# Side-chain substitutions in a minibinder against a Nosema SKP1 protein

The target is the SKP1 component dimerisation domain-containing protein from Nosema.

Target sequence: MLIIKTIDGVEKHLEGAHLSKSLLFKHLSLLKSHNPLDILVSSEILDQIIRFMEIDTNVLSAQYTPLDIKFKTCDFDFFSDCTNNTLVELCNASNYLNYPYLLELTCKILANRMQYRPTEELRELIGQGNEIIEDTDDDINKELEWLSSSE

Starting binder: NPRFFSAREREALASVIMLLKLLKKGGASPQVAKRVLEYFASRDDVSDDVLDLAQRLLERFIRRR

This is the structural model for those sequences.
Amino acid sequence: MLIIKTIDGVEKHLEGAHLSKSLLFKHLSLLKSHNPLDILVSSEILDQIIRFMEIDTNVLSAQYTPLDIKFKTCDFDFFSDCTNNTLVELCNASNYLNYPYLLELTCKILANRMQYRPTEELRELIGQGNEIIEDTDDDINKELEWLSSSE
Amino acid sequence: NPRFFSAREREALASVIMLLKLLKKGGASPQVAKRVLEYFASRDDVSDDVLDLAQRLLERFIRRR
């Protein structure tokens, strides 16, 4: 039994499969704390992660190679209706929780979306048309500054 | 300032920039951004020009640290 508290103040009681998929949850459960332990994940994002944990049958070795992972089609379907912003939150939460399969899956989903005309949805979301060519160097510099920042 | 990329290179760059803008807007950590770019660069339908750009962006990121 692990009791955690989300960033929006929701307590969750976690057992079994929830503790085996996330190395953070597994380590926190070993503390045997009687008080809720704070985590940096919203309840909405955590609920989606918990639902995926309940159907996730994958076993990655501790030394896995990301590019060698064979992702199940049903796992892609699980997240097919997620907005791109929700997928980014899931990526960040999976990294924080140390949930390797979900981290790699959600990163792969985002990378896949860049060529199946999700660009029209992304253009609308970020407010840019087809004039990327004229602003490319400025855009590159902005993204490089973001990437160079510490976490 | 003169243009630094061919028209084909600019199309490839548009895909990388849109991906980076999505990750930045969503608050992705640098570790997440790096992994997404690695999956993007590994796609069978991604041209060598886009792969080379993704590698250059990673190198510029490392050099600024």

All structures and binding outcomes here are computed, not measured.

## Helix contacts around target A111 and L144

The first candidate is R43I, in binder helix 2, where the arginine hydrogen-bonds to the backbone of target A111 and N112. It is a better predicted binder and becomes the parent sequence. I43 rests against target K108, A111, N112 and Q115, and the binder repositions. A compact nonpolar group probably suits this surface better than a flexible, charged one.

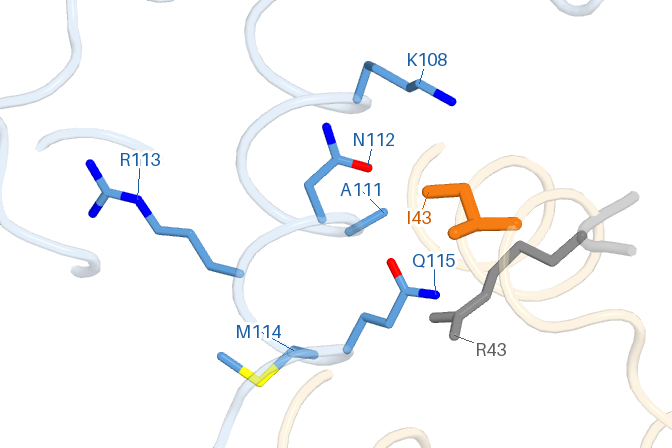
R43I, with the old side chain in gray, the new in orange, and target residues including K108, A111, N112 and Q115 in blue. In every panel, a dashed line is a polar contact in that particular model; the text goes by what most predictions agree on, which may be fewer bonds.

I17T changes a helix 1 residue that lies against target L144. The candidate underperforms in silico and is dropped. Threonine only grazes L144, and the binder moves. A smaller side chain bearing a hydroxyl is likely a poor partner for leucine.

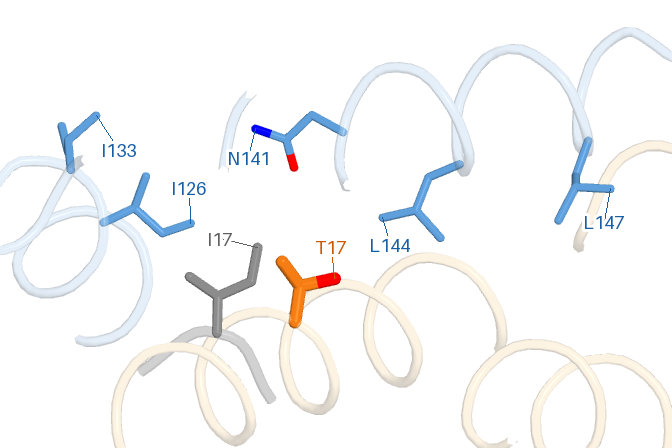
I17T with target N141, L144 and L147.

A28G/R60Q alters a loop alanine that brushes target V88 and N92, and a helix 3 arginine resting on target D135. The pair is predicted to impair binding severely and is discarded. G28 skims target N92, Q60 skims target L147, and binder G26 loses its backbone hydrogen bond to N92. Another glycine may loosen the loop, but the two effects cannot be separated.

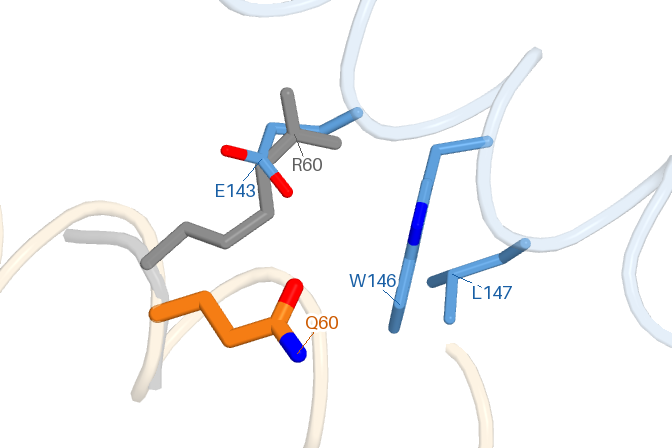
R60Q with target E143, W146 and L147, the old binder superposed on the new pose.

## The surface around target L110 and the C-terminal region

In L22F/D44N, the helix 1 leucine contacts target N84 and V88, while the helix 2 aspartate just reaches target Q115. This candidate is predicted to bind more tightly, and both substitutions enter the parent sequence. As the binder resettles, F22 keeps the leucine's partners and adds target L110, M114 and Y116, while N44 remains marginal. The ring's broader hydrophobic coverage is a plausible explanation, though L22F is not tested alone.

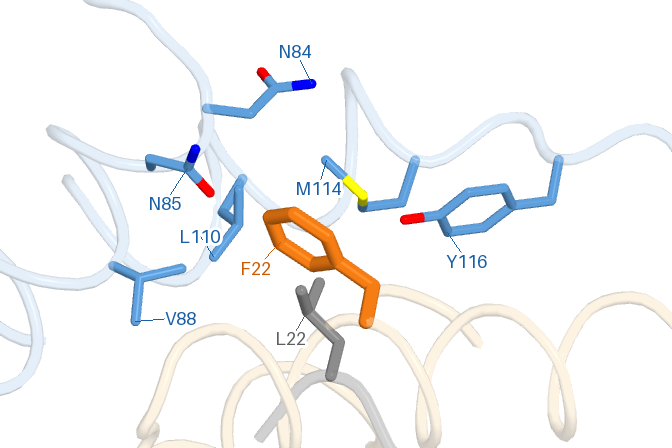
L22F with target N84, V88, L110, M114 and Y116.

L13I/V36M/R60M/R64Y spans all three helices and the binder's tail. L13 contacts target I126, V36 sits against target C107 and A111, R60 forms a salt bridge with target D137, and R64 brushes target N141, L144 and S148. The result is a far poorer predicted binder, so the parent sequence stands.

I13 keeps its partner, M36 adds target L110, M60 trades the salt bridge for target I140, N141 and L144, and Y64 grazes N141. Elsewhere, binder R10, A14 and F40 lose contacts. Those losses may outweigh the gains, but no single substitution can be blamed.

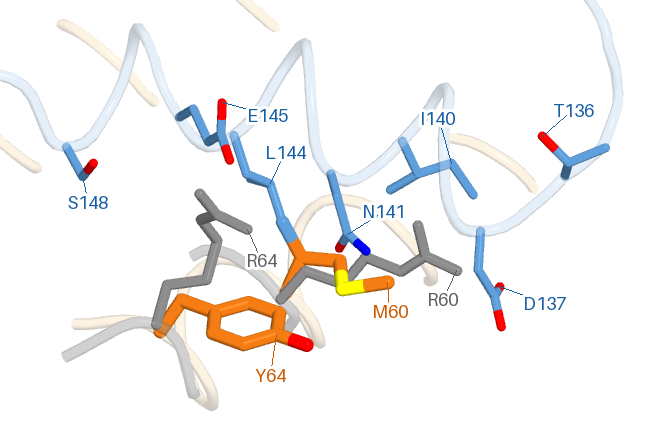
R60M and R64Y with target D137, I140, N141, L144 and S148.

A12I/M18R/G26N/V36I makes three changes in helix 1 and one in helix 2. A12 has no lasting partner, M18 contacts target Y116 and L122, G26 grazes target V88, and V36 meets target C107 and A111. The candidate outperforms the parent sequence in silico and replaces it.

I12 still has no partner, N26 settles against V88, and I36 keeps the valine's contacts. R18 hydrogen-bonds to target T136 and leans on I140. The binder also repositions, bringing its R3 and F5 to target S148 and L147, respectively. This new hold on the target's C-terminal region may explain the gain, which belongs to the four substitutions together.

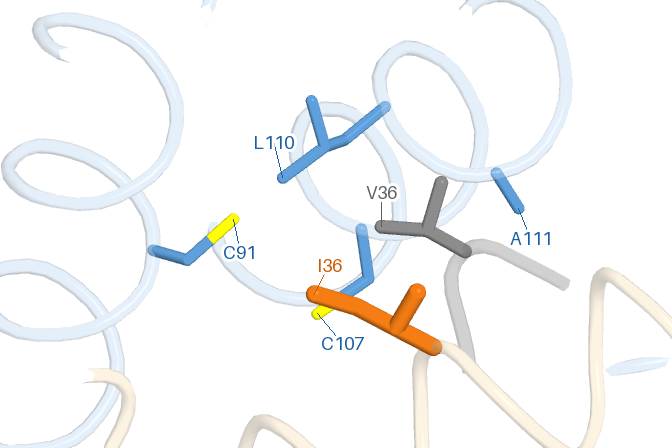
V36I with target C91, C107, L110 and A111.

## Target M114 and the stretch from I140 to E151

A14K lengthens a helix 1 residue that only brushes target I140. It is predicted to be harmless, but brings no gain and is not kept. The lysine lies along target I140 and L144, so added contact alone does not explain the outcome.

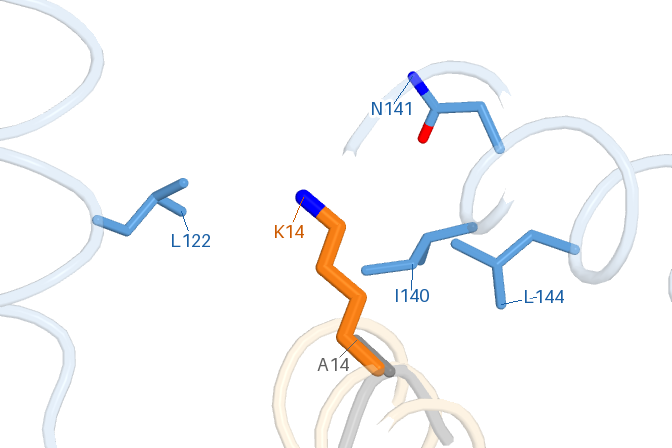
A14K with target L122, I140, N141 and L144.

In L19M/R56K, the helix 1 leucine touches target M114, while the helix 3 arginine contacts target L147 and hydrogen-bonds to the backbone of E151. Predicted binding is essentially unchanged, and the parent sequence stays. M19 still meets M114, and K56 moves to target W146. Both swaps preserve the side chain's general character, which probably makes them tolerable.

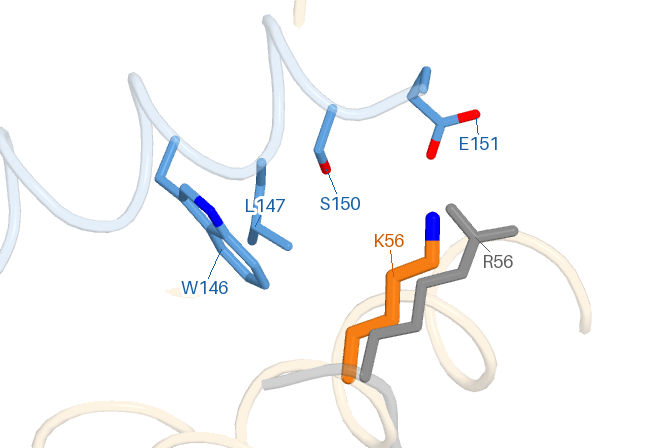
R56K with target W146, L147, S150 and E151.

R3E/F40Q changes an N-terminal loop residue held to target S148 by backbone hydrogen bonds, and a helix 2 ring lying against target Q115. This candidate is predicted to bind much more weakly and is set aside. E3 disengages, Q40 hydrogen-bonds to the backbone of target M114, and the displaced binder loses salt bridges from K21 to target D139 and from R64 to target E143. Repulsion between E3 and the acidic target tail could contribute, as could removal of the ring.

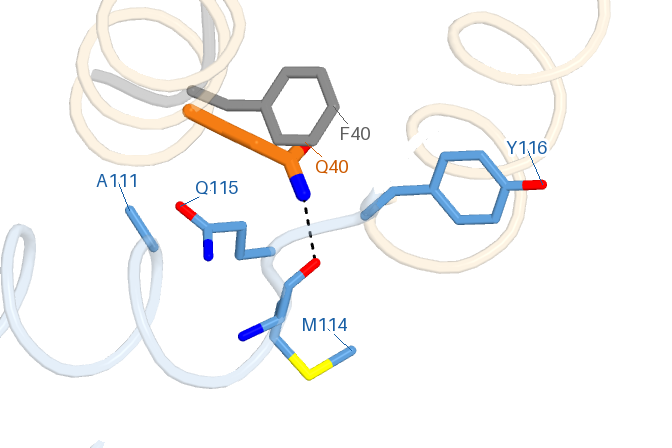
F40Q with target A111, M114, Q115 and Y116.

## The patch at target E104 and the binder's N-terminus

Y39H replaces a helix 2 tyrosine that contacts target P66, L67, E104, C107 and K108, with hydrogen bonds to E104 and the P66 backbone. It performs on a par with the parent sequence in silico and is not adopted. Histidine loses P66 but keeps L67, C107, K108 and the bond to E104. A smaller polar ring apparently does enough of the same job.

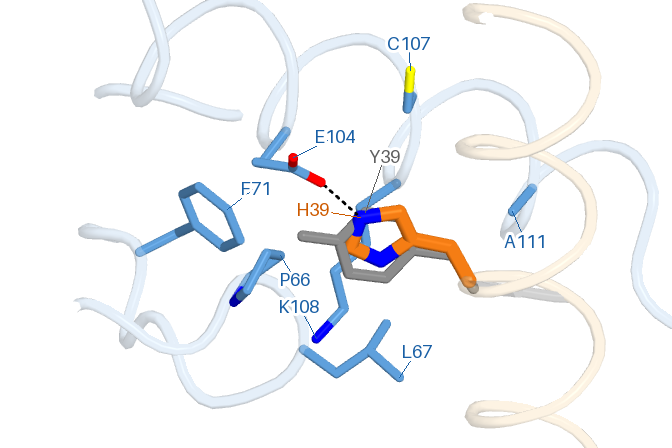
Y39H with target P66, L67, E104, C107 and K108.

N1S alters the binder's first residue, which makes a backbone hydrogen bond with target E151. The substitution is predicted to be neutral, and N1 stays. Serine only skims target S148 and E151, suggesting that this bond between chain ends contributes little.

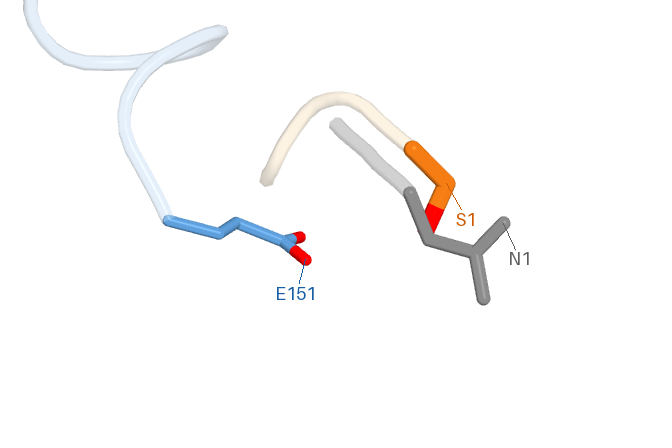
N1S with target E151.

## Helix 1 and its neighbors

R18K swaps the arginine that hydrogen-bonds to target T136 and rests on I140. The candidate is neither a better nor a poorer predicted binder, so R18 remains. Lysine keeps the I140 contact without the hydrogen bond, which therefore seems dispensable.

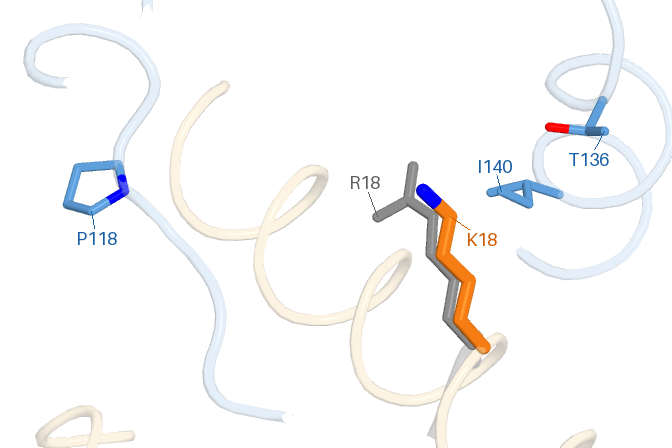
R18K with target P118, T136 and I140.

I17V/R60E trims an isoleucine touching target I140, E143 and L144, and reverses the charge of an arginine that pairs with target E143 and leans on W146. Together they are predicted to be harmless, though neither is carried forward. V17 retains I140 and E143, while E60 retains only W146. The salt bridge from position 60 appears unnecessary in this pose.

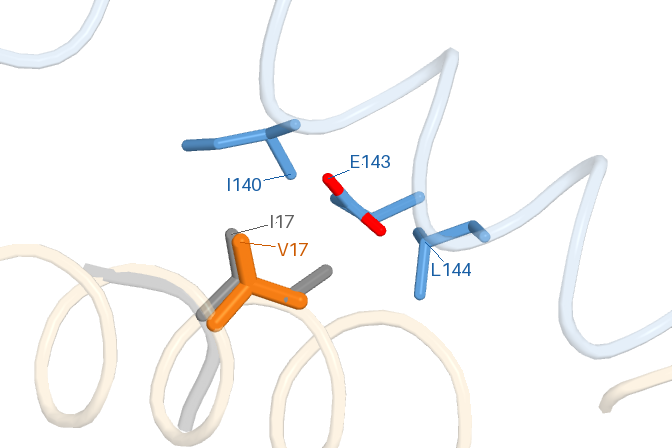
I17V, from I17V/R60E, with target I140, E143 and L144.

I17V alone starts from the same contacts with target I140, E143 and L144. It is predicted to bind about as tightly as the parent sequence, which is retained. Valine again gives up L144, and the matching outcome suggests that R60E has little effect. Valine and threonine are similar in size, so polarity may be what hurts I17T, although that candidate has a different parent and pose.

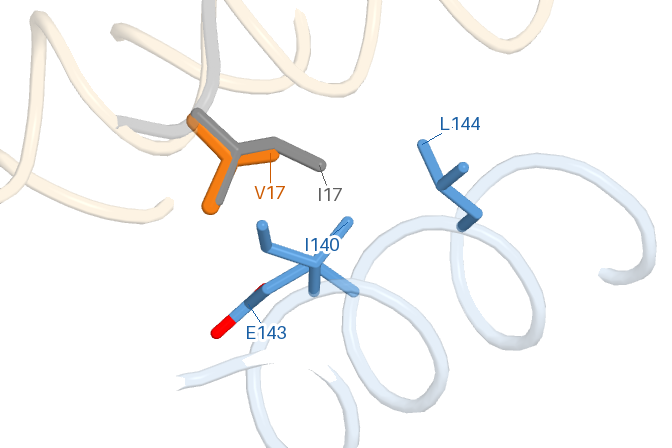
I17V alone with target I140, E143 and L144.

In E11P/R35K, the helix 1 glutamate grazes target T119, while the helix 2 arginine contacts target P66 and C107 and forms a salt bridge with E104. The pair is predicted to be harmful and is dropped. P11 meets target Y116, and K35 keeps the salt bridge and C107 while exchanging P66 for target L103. The binder shifts, losing R3's hydrogen bonds to target S148 and F5's contact with target L147. Proline may disturb helix 1 and the preceding loop, but its effect is not isolated.

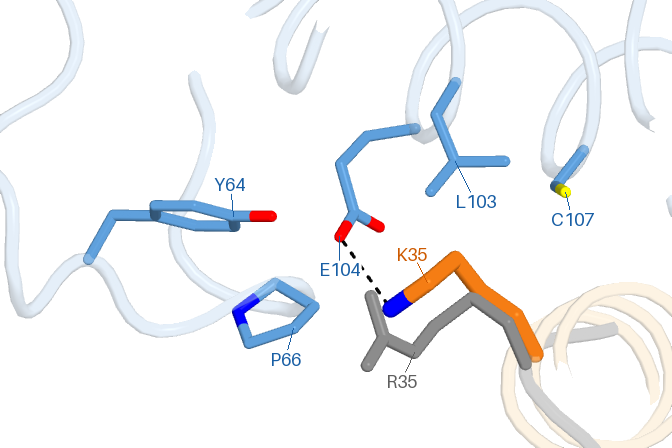
R35K with target P66, L103, E104 and C107.

F5L/E11I/F40H/R56L changes the N-terminal loop and each helix. F5 lies on target L147 and S148, E11 grazes target T119, F40 meets target Q115, and R56 contacts L147 and bonds to the target E151 backbone. The candidate underperforms in silico and is not kept.

I11 reaches target Y116 and L56 holds L147, but L5 and H40 make only glancing contacts, and binder R3 again loses its bonds to S148. Replacing both phenylalanines may weaken hydrophobic packing, though any of the four changes could be responsible.

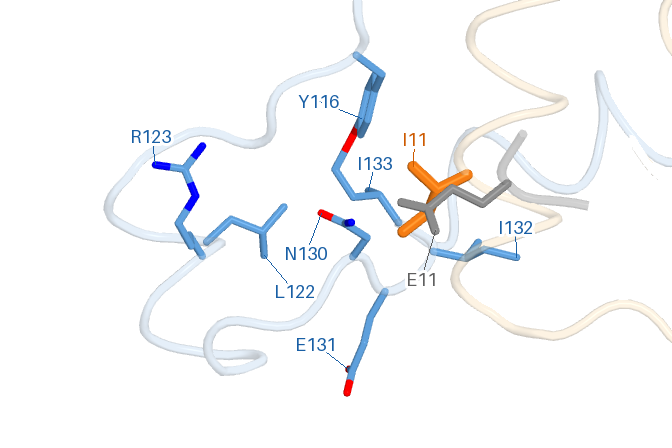
E11I with target Y116, L122, R123 and I132.

## The whole interface

The best design carries A12I/M18R/L22F/G26N/V36I/R43I/D44N. It is a far better predicted binder than the start, and its interface is modelled with confidence.

Final binder: NPRFFSAREREILASVIRLLKFLKKNGASPQVAKRILEYFASINDVSDDVLDLAQRLLERFIRRR

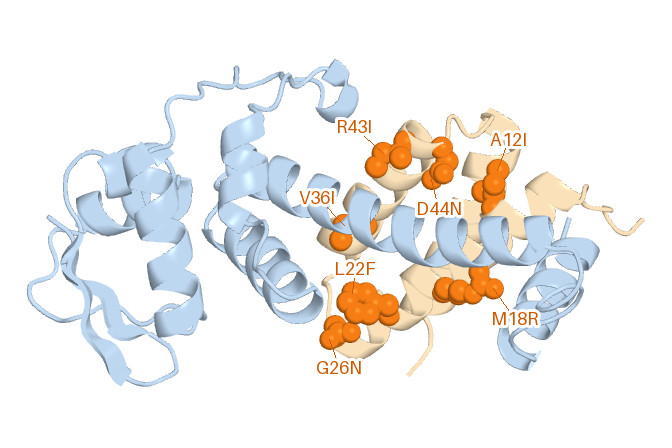
The final complex, with the target in pale blue, the binder in pale orange, and side chains that differ from the start as orange spheres.

The predictions favor nonpolar coverage of the target surface around V88 and C107 to M114. The clearest evidence is for isoleucine over arginine at binder position 43. An aromatic ring at 22 and a branched aliphatic residue at 36 also fit, though both arrive with other substitutions. Nearby, target E104 pairs with a positive residue at binder position 35 and a hydrogen-bonding ring, tyrosine or histidine, at 39.

Along target I140 to S148, the predictions favor isoleucine or valine at binder position 17, supported by nonpolar F5, L13, L53 and L57. Binder K21 pairs with target D137 and D139, and R3 holds target S148 through its backbone. Binder positions 1, 14, 18, 19, 56 and 60 tolerate the changes tried on the final sequence.

The predictions argue against threonine at 17. Less certainly, because the changes come in groups, they disfavor glycine at 28, methionine at 36, proline at 11, an acid at 3 and polar replacements for F40. Every poorer candidate made from the final sequence loses the hydrogen bonds between binder R3 and target S148, so the predictions favor keeping that loop seated.